A binder at this site on the bacterial ribosomal RNA small subunit methyltransferase I has to satisfy a chemically mixed surface. A helix presents a tyrosine among acidic and basic side chains, and the neighbouring loops add more charges of both signs. Covering the nonpolar patches displaces water from nearby polar groups, which then need new partners.

The target sequence is: MLYIVATPIGNLGEITYRAVETLKSADAILCEDTRRTAVLLERYGIKKPLVSYQKFSEKEKSGYIADRLESGENLALVSDAGMPMVSDPGKILVDELIKRGLEYTVVSGPCAAINALVLSGQDTSAFCMCGFLPEKKSDRKRFMDRFRELTATLIFYSPPHNVRGDLEFLKAELGDRNASVVREISKLHEEVVRGNLADFPEFTVKGEFVIVVEGAKEKENALNALDVAEHVEKYIADGLGKMDAVKRVAADRSRPKSEIYAEYEKSIKKK

The starting binder is a nanobody (VHH): EVQLVESGGGLVQAGGSLRLSCVASGITISDDEMAWYRQPPGNERDWVATIQDEFASYADSVKGRFTVSRDNAKNTLYLQMNSLEPEDTATYYCWDATNFIWGQGTLVTVSS

Predicted structure:
């Protein structure tokens, strides 16, 4: 069985008892950087074989890992910090396990994105983890096409040397939106700076960052400024039938169509 | 050029033993994750054993009967196979799991 195991994001005391137990019992531990992971696991008294699992070799490694799982092994997957995210490397492994009918599970633990979301003070009811902005500037606009119009809160990871440039790009693409910059999560110097992207306050550029940006506002329909009758007549002039125009106005204004219809009928009678 | 060459296969009676060798040339395997696979006649390749550093792991079907080891001075991987069963009949392959290099295979036939 494969266990996807979260590790600490800054405070070593945040590892769970189940995470330690799972790592100690695994036949091997999959990780991105075997030297970094070995140093981390030594702090918990864990000595296990470490298997490098990196994006460039994921297809062949996924088959091999699945072979070992199918032959009876229990394996753990960790990232450098926090909850292993199902990325293209992790997605390929999970797809292979599902294809073969092999089991996997997640061992709960720290997640920087969720900590940052809560610390930000932004709306938590719907959010999107957007990841890192592409390094290549030509790719960034296309990347943002996926998120620009989402009404959900947006979460971005940003390294310290990119964070000011990332904020300038997000300002250009998203404009007047509330945002938070959260640095050094769970560490001694954890800091949250809240502001607006259009004129974001100064902050300390040190450590690792998560940027949390307010989602897009619901678009206002400029036609809502018209009388109901004028609004309906605009859609009729555009070629809609009367009842379709009434339905469209009701949708535009978030009002019942029966109310719009009655208001329209009354207005055309009073000329 | 990089090669892994297996040897030591052959015909053996059930209950017997064989030791397979895999000699690497053109590459040093001392720090690599190394594996043995086997392909039974008419079937797909199955994972058998892995060695990395001081750790070894085995498929359930061979646990307690097979032992993987290596000699870094000779750049050689070994598979000691004891208590062989007819079901162990296969072509055995050495695989470098770090560099994705396969050996040519050596045939093991276990007769009843």

All structures and binding effects here are computed, not measured. Residues are numbered sequentially along each chain, without an antibody numbering scheme.

In the starting model, binder residues E33, Y37, W47, T50, W95 and A97 surround the target's helical Y64. Binder F100 lies against the same helix, while binder F55 covers a target loop from K47 to P49. Each variant is built on and compared with the best design so far, called the reference. Swap positions always belong to the binder.

The first variant combines A to W at position 35 with F to H at position 100, and it ranks far lower. In CDR1, A35 only grazes target Y64, while F100 in CDR3 rests against target S57, E60 and K61. The variant has no reliable placement on the target. Tryptophan may crowd the tyrosine, or histidine may be too polar, but the effects cannot be separated.

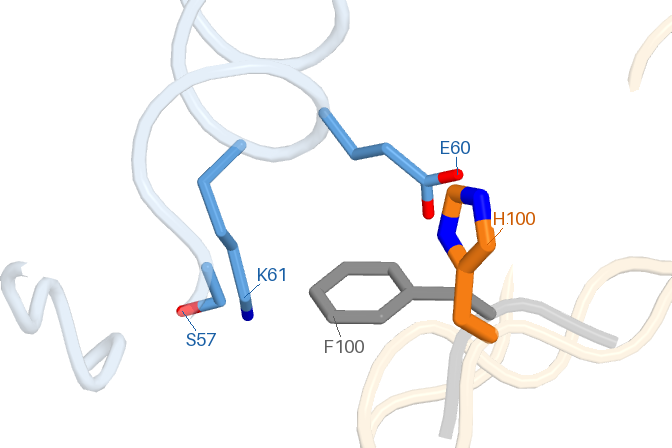
F to H at position 100, laid onto the reference pose near target S57, E60 and K61, with the old side chain gray, the new one orange and target residues blue. Here and below, any dashes link polar atoms that lie close in one sampled model; the text follows the consensus of the predictions, so the two can differ.

Swapping T to M at position 50 is predicted to weaken binding greatly. This CDR2 threonine hydrogen-bonds to target Y64, and with methionine no dependable complex emerges. The longer side chain lacks a hydroxyl, so it probably costs the bond and may also crowd the site.

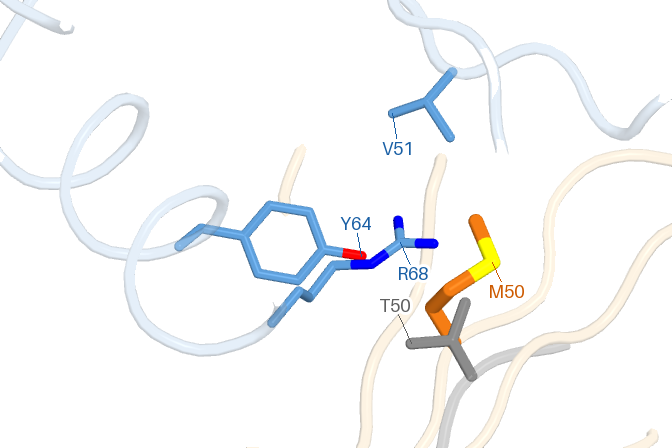
T to M at position 50, with target V51, Y64 and R68.

A variant with Q to V at position 52 and F to G at position 55 is far inferior by the score. In CDR2, Q52 hydrogen-bonds to the backbone of target L50, and F55 covers target K47, K48 and P49. The variant's pose is uncertain. Glycine removes a ring suited to proline and the hydrocarbon stems of lysines, a plausible cause, although valine also gives up a bond.

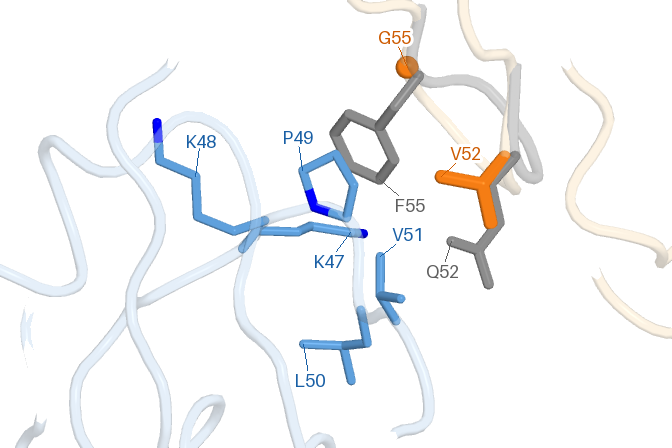
F to G at position 55 and Q to V at position 52, with target residues K47 through V51.

Together, S to R at position 57, Y to H at position 58 and W to M at position 95 are predicted to be deleterious. Binder S57 in CDR2 hydrogen-bonds to target R68 and E73, whereas arginine forms salt bridges with target D27 and E73. Histidine loses Y58's faint contact with target E73, and methionine in CDR3 still touches target Y64. Binder W47 trades target Y64 for D67, and binder F100 loses target S57. New salt bridges evidently do not guarantee a better design.

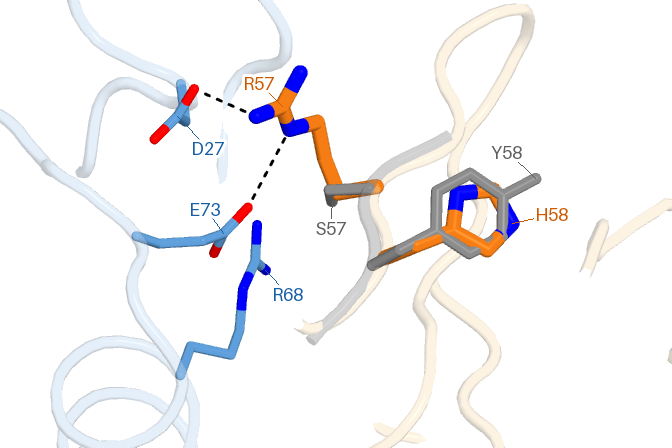
S to R at position 57 and Y to H at position 58, with target D27, R68 and E73.

On its own, W to F at position 95 is predicted to strengthen binding. Both rings lie against target Y64, and binder W47 again exchanges that tyrosine for target D67. The smaller ring may fit more comfortably, though the contacts alone do not explain the gain. F95 is carried forward in the new reference.

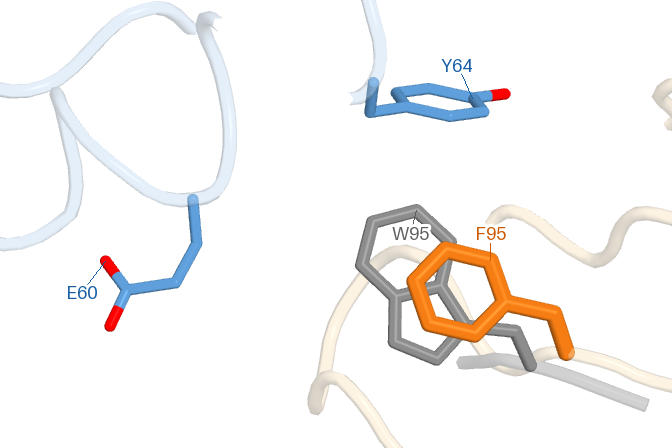
W to F at position 95, with target E60 and Y64.

The next variant carries E to F at position 33, E to W at position 54 and F to N at position 100, and it ranks much lower. E33 in CDR1 forms salt bridges with target K61 and R68 and hydrogen-bonds to target Y64, none of which phenylalanine can do. E54 has no stable contact in this reference, while asparagine removes the ring beside target S57, E60 and K61. No trustworthy pose results, and the lost charge pairing is one likely contributor.

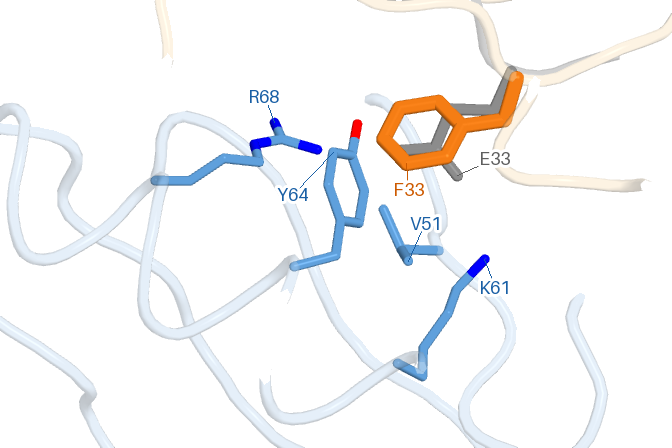
E to F at position 33, laid onto the reference pose near target V51, K61, Y64 and R68.

Changing A to Y at position 59 is predicted to be strongly deleterious. This CDR2 alanine just brushes target S71, and the tyrosine variant cannot be placed with confidence. Binder D60 next door makes a backbone-to-backbone hydrogen bond with that serine, so the close approach may leave no room for a ring.

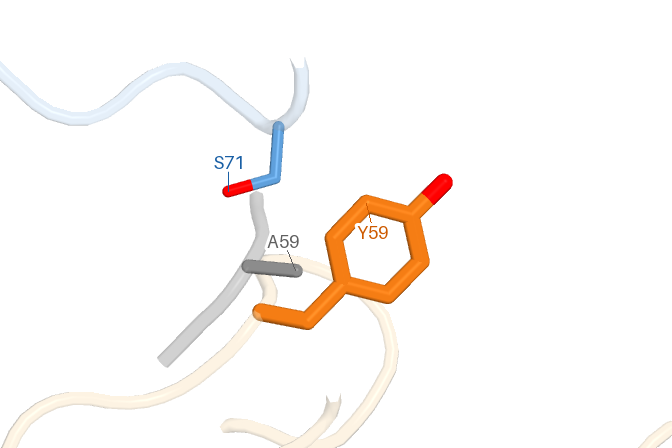
A to Y at position 59, with target S71.

Pairing E to P at position 33 with A to H at position 59 is greatly inferior by the score. Proline cannot replace the glutamate's bonds to target K61, Y64 and R68, and histidine puts another ring near target S71. Either could account for the lack of a well-defined complex.

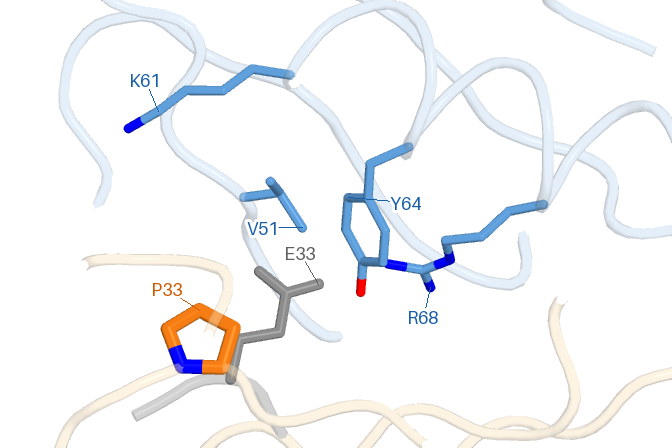
E to P at position 33, with target V51, K61, Y64 and R68.

The combination of S to N at position 57 and F to L at position 100 ranks higher. Asparagine keeps a hydrogen bond to target E73 and exchanges the one to target R68 for one to the backbone of target D27. Leucine retains only target E60 among the phenylalanine's partners. The amide's longer reach may be what helps, but neither swap is tested alone. Both enter the reference.

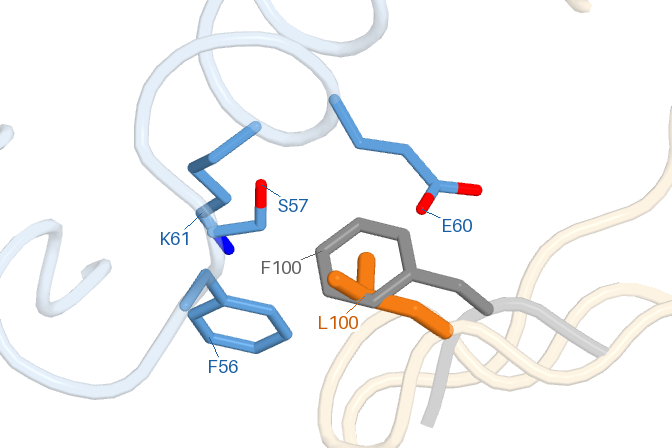
F to L at position 100, with target F56, S57, E60 and K61.

With F to M at position 55 and A to Y at position 59, binding is predicted to weaken sharply. Methionine replaces the ring over target K47, K48 and P49, tyrosine replaces the small residue by target S71, and no convincing pose remains. Since Y59 had a similar effect alone, this says little about methionine.

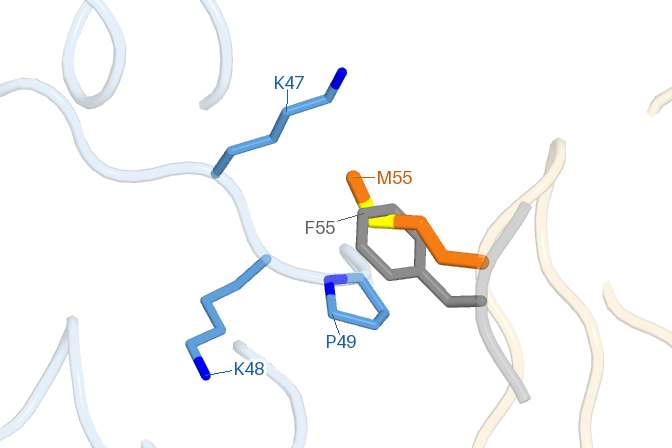
F to M at position 55, with target K47, K48 and P49.

The single swap of F to D at position 95 ranks far lower. The ring against target Y64 becomes a short carboxylate, and the model finds no reliable arrangement. Losing nonpolar contact while partly burying a charge is the likely cost.

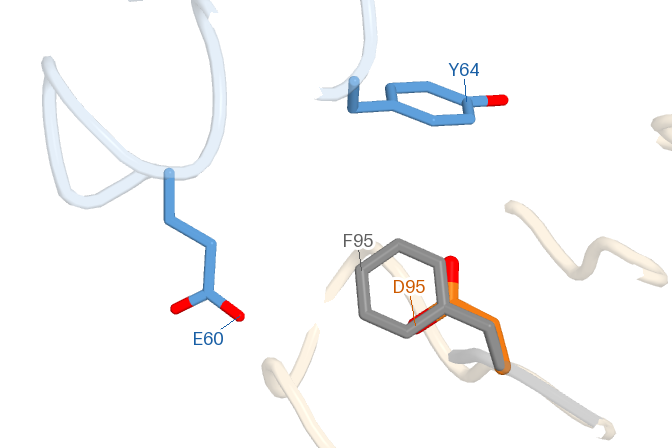
F to D at position 95, laid onto the reference pose near target E60 and Y64.

A variant with D to N at position 32, Q to T at position 52 and L to F at position 100 is superior by the score. Position 32 in CDR1 has no lasting target contact before or after. Threonine gives up the bond to the backbone of target L50, which is therefore dispensable here. The restored phenylalanine reaches target S57 and K61 as well as E60, and binder W47 gains a backbone hydrogen bond to target S71. Broader coverage of the helix is a reasonable explanation, though it is not isolated. The reference takes all three swaps.

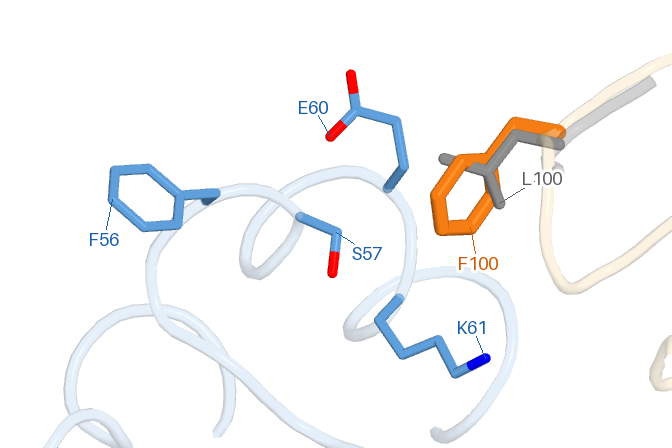
L to F at position 100, with target F56, S57, E60 and K61.

Swapping T to D at position 98 is predicted to be highly deleterious. The CDR3 threonine only skims target K61, so an acid might seem a natural partner. Instead, the nanobody adopts a different pose, where D98 forms a salt bridge with target K257 and a backbone hydrogen bond with target K247. The added charge may favor a competing basic patch.

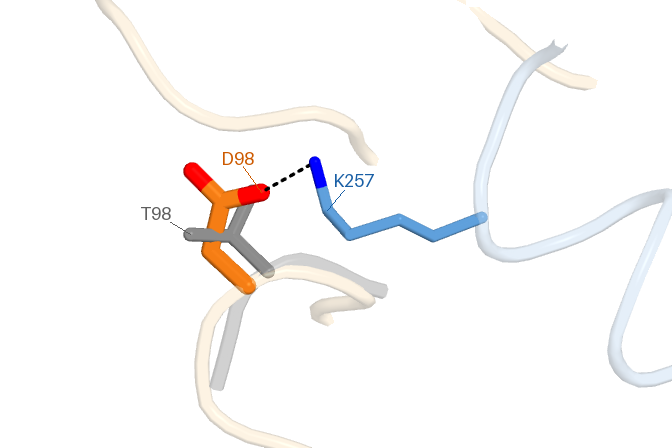
T to D at position 98 near target K257, with the old binder laid onto the new pose.

Combining E to D at position 33, F to M at position 55 and F to Y at position 95 is much inferior by the score. The pose shifts: D33 merely grazes target S52, M55 lies against target R35, and Y95 has no persistent partner. Bonds from binder W47, E54 and A97 to target S71, K47 and K61, respectively, also disappear. Each swap is conservative, but together they seem to alter reach and shape too much.

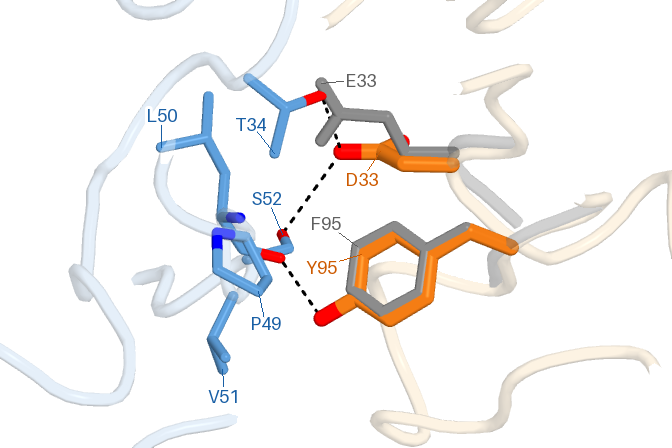
E to D at position 33 and F to Y at position 95 near target T34 and P49 through S52, with the old binder laid onto the new pose.

A variant with E to Y at position 33, E to Q at position 54 and N to K at position 57 is predicted to weaken binding severely. It removes the charges that pair E33 with target K61 and R68, and E54 with target K47. Lysine also replaces the amide bonded to target D27 and E73. The pose is unresolved, plausibly because so many polar pairings change at once.

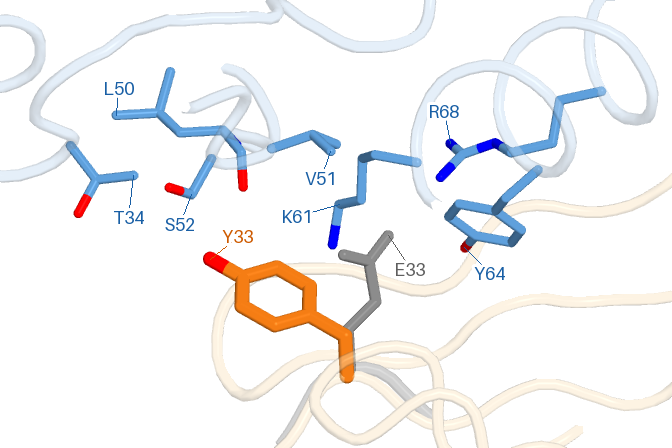
E to Y at position 33, laid onto the reference pose near target T34, L50, V51, S52, K61, Y64 and R68.

The best design overall differs from the start by N32, T52, N57 and F95. It ranks far higher than the start, and its modelled interface is confident.

Its sequence is: EVQLVESGGGLVQAGGSLRLSCVASGITISDNEMAWYRQPPGNERDWVATITDEFANYADSVKGRFTVSRDNAKNTLYLQMNSLEPEDTATYYCFDATNFIWGQGTLVTVSS

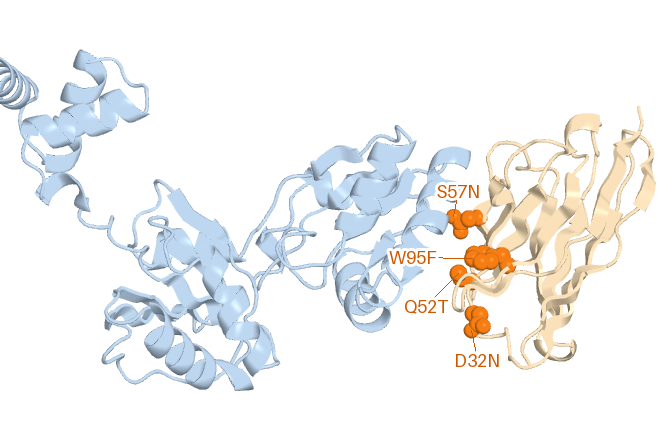
The final complex, with the target pale blue, the binder pale orange and side chains that differ from the start as orange spheres.

The predictions favor a binder that encloses target Y64 with rings at positions 37 and 95, preferably phenylalanine at 95, and a small hydrogen-bonding threonine at 50. Glutamate at 33 suits target K61 and R68, although it was only ever replaced alongside other swaps. With the same caveat, phenylalanine is favored at 55 over the target's lysine and proline loop, and at 100 along its helix. Around the edge, binder E54 pairs with target K47, N57 bonds to target D27 and E73, W47 and D60 hold target S71, and the A97 backbone bonds to target K61. The clearest things to avoid, each tested alone, are methionine at 50, a bulky tyrosine at 59, and aspartate at 95 or 98.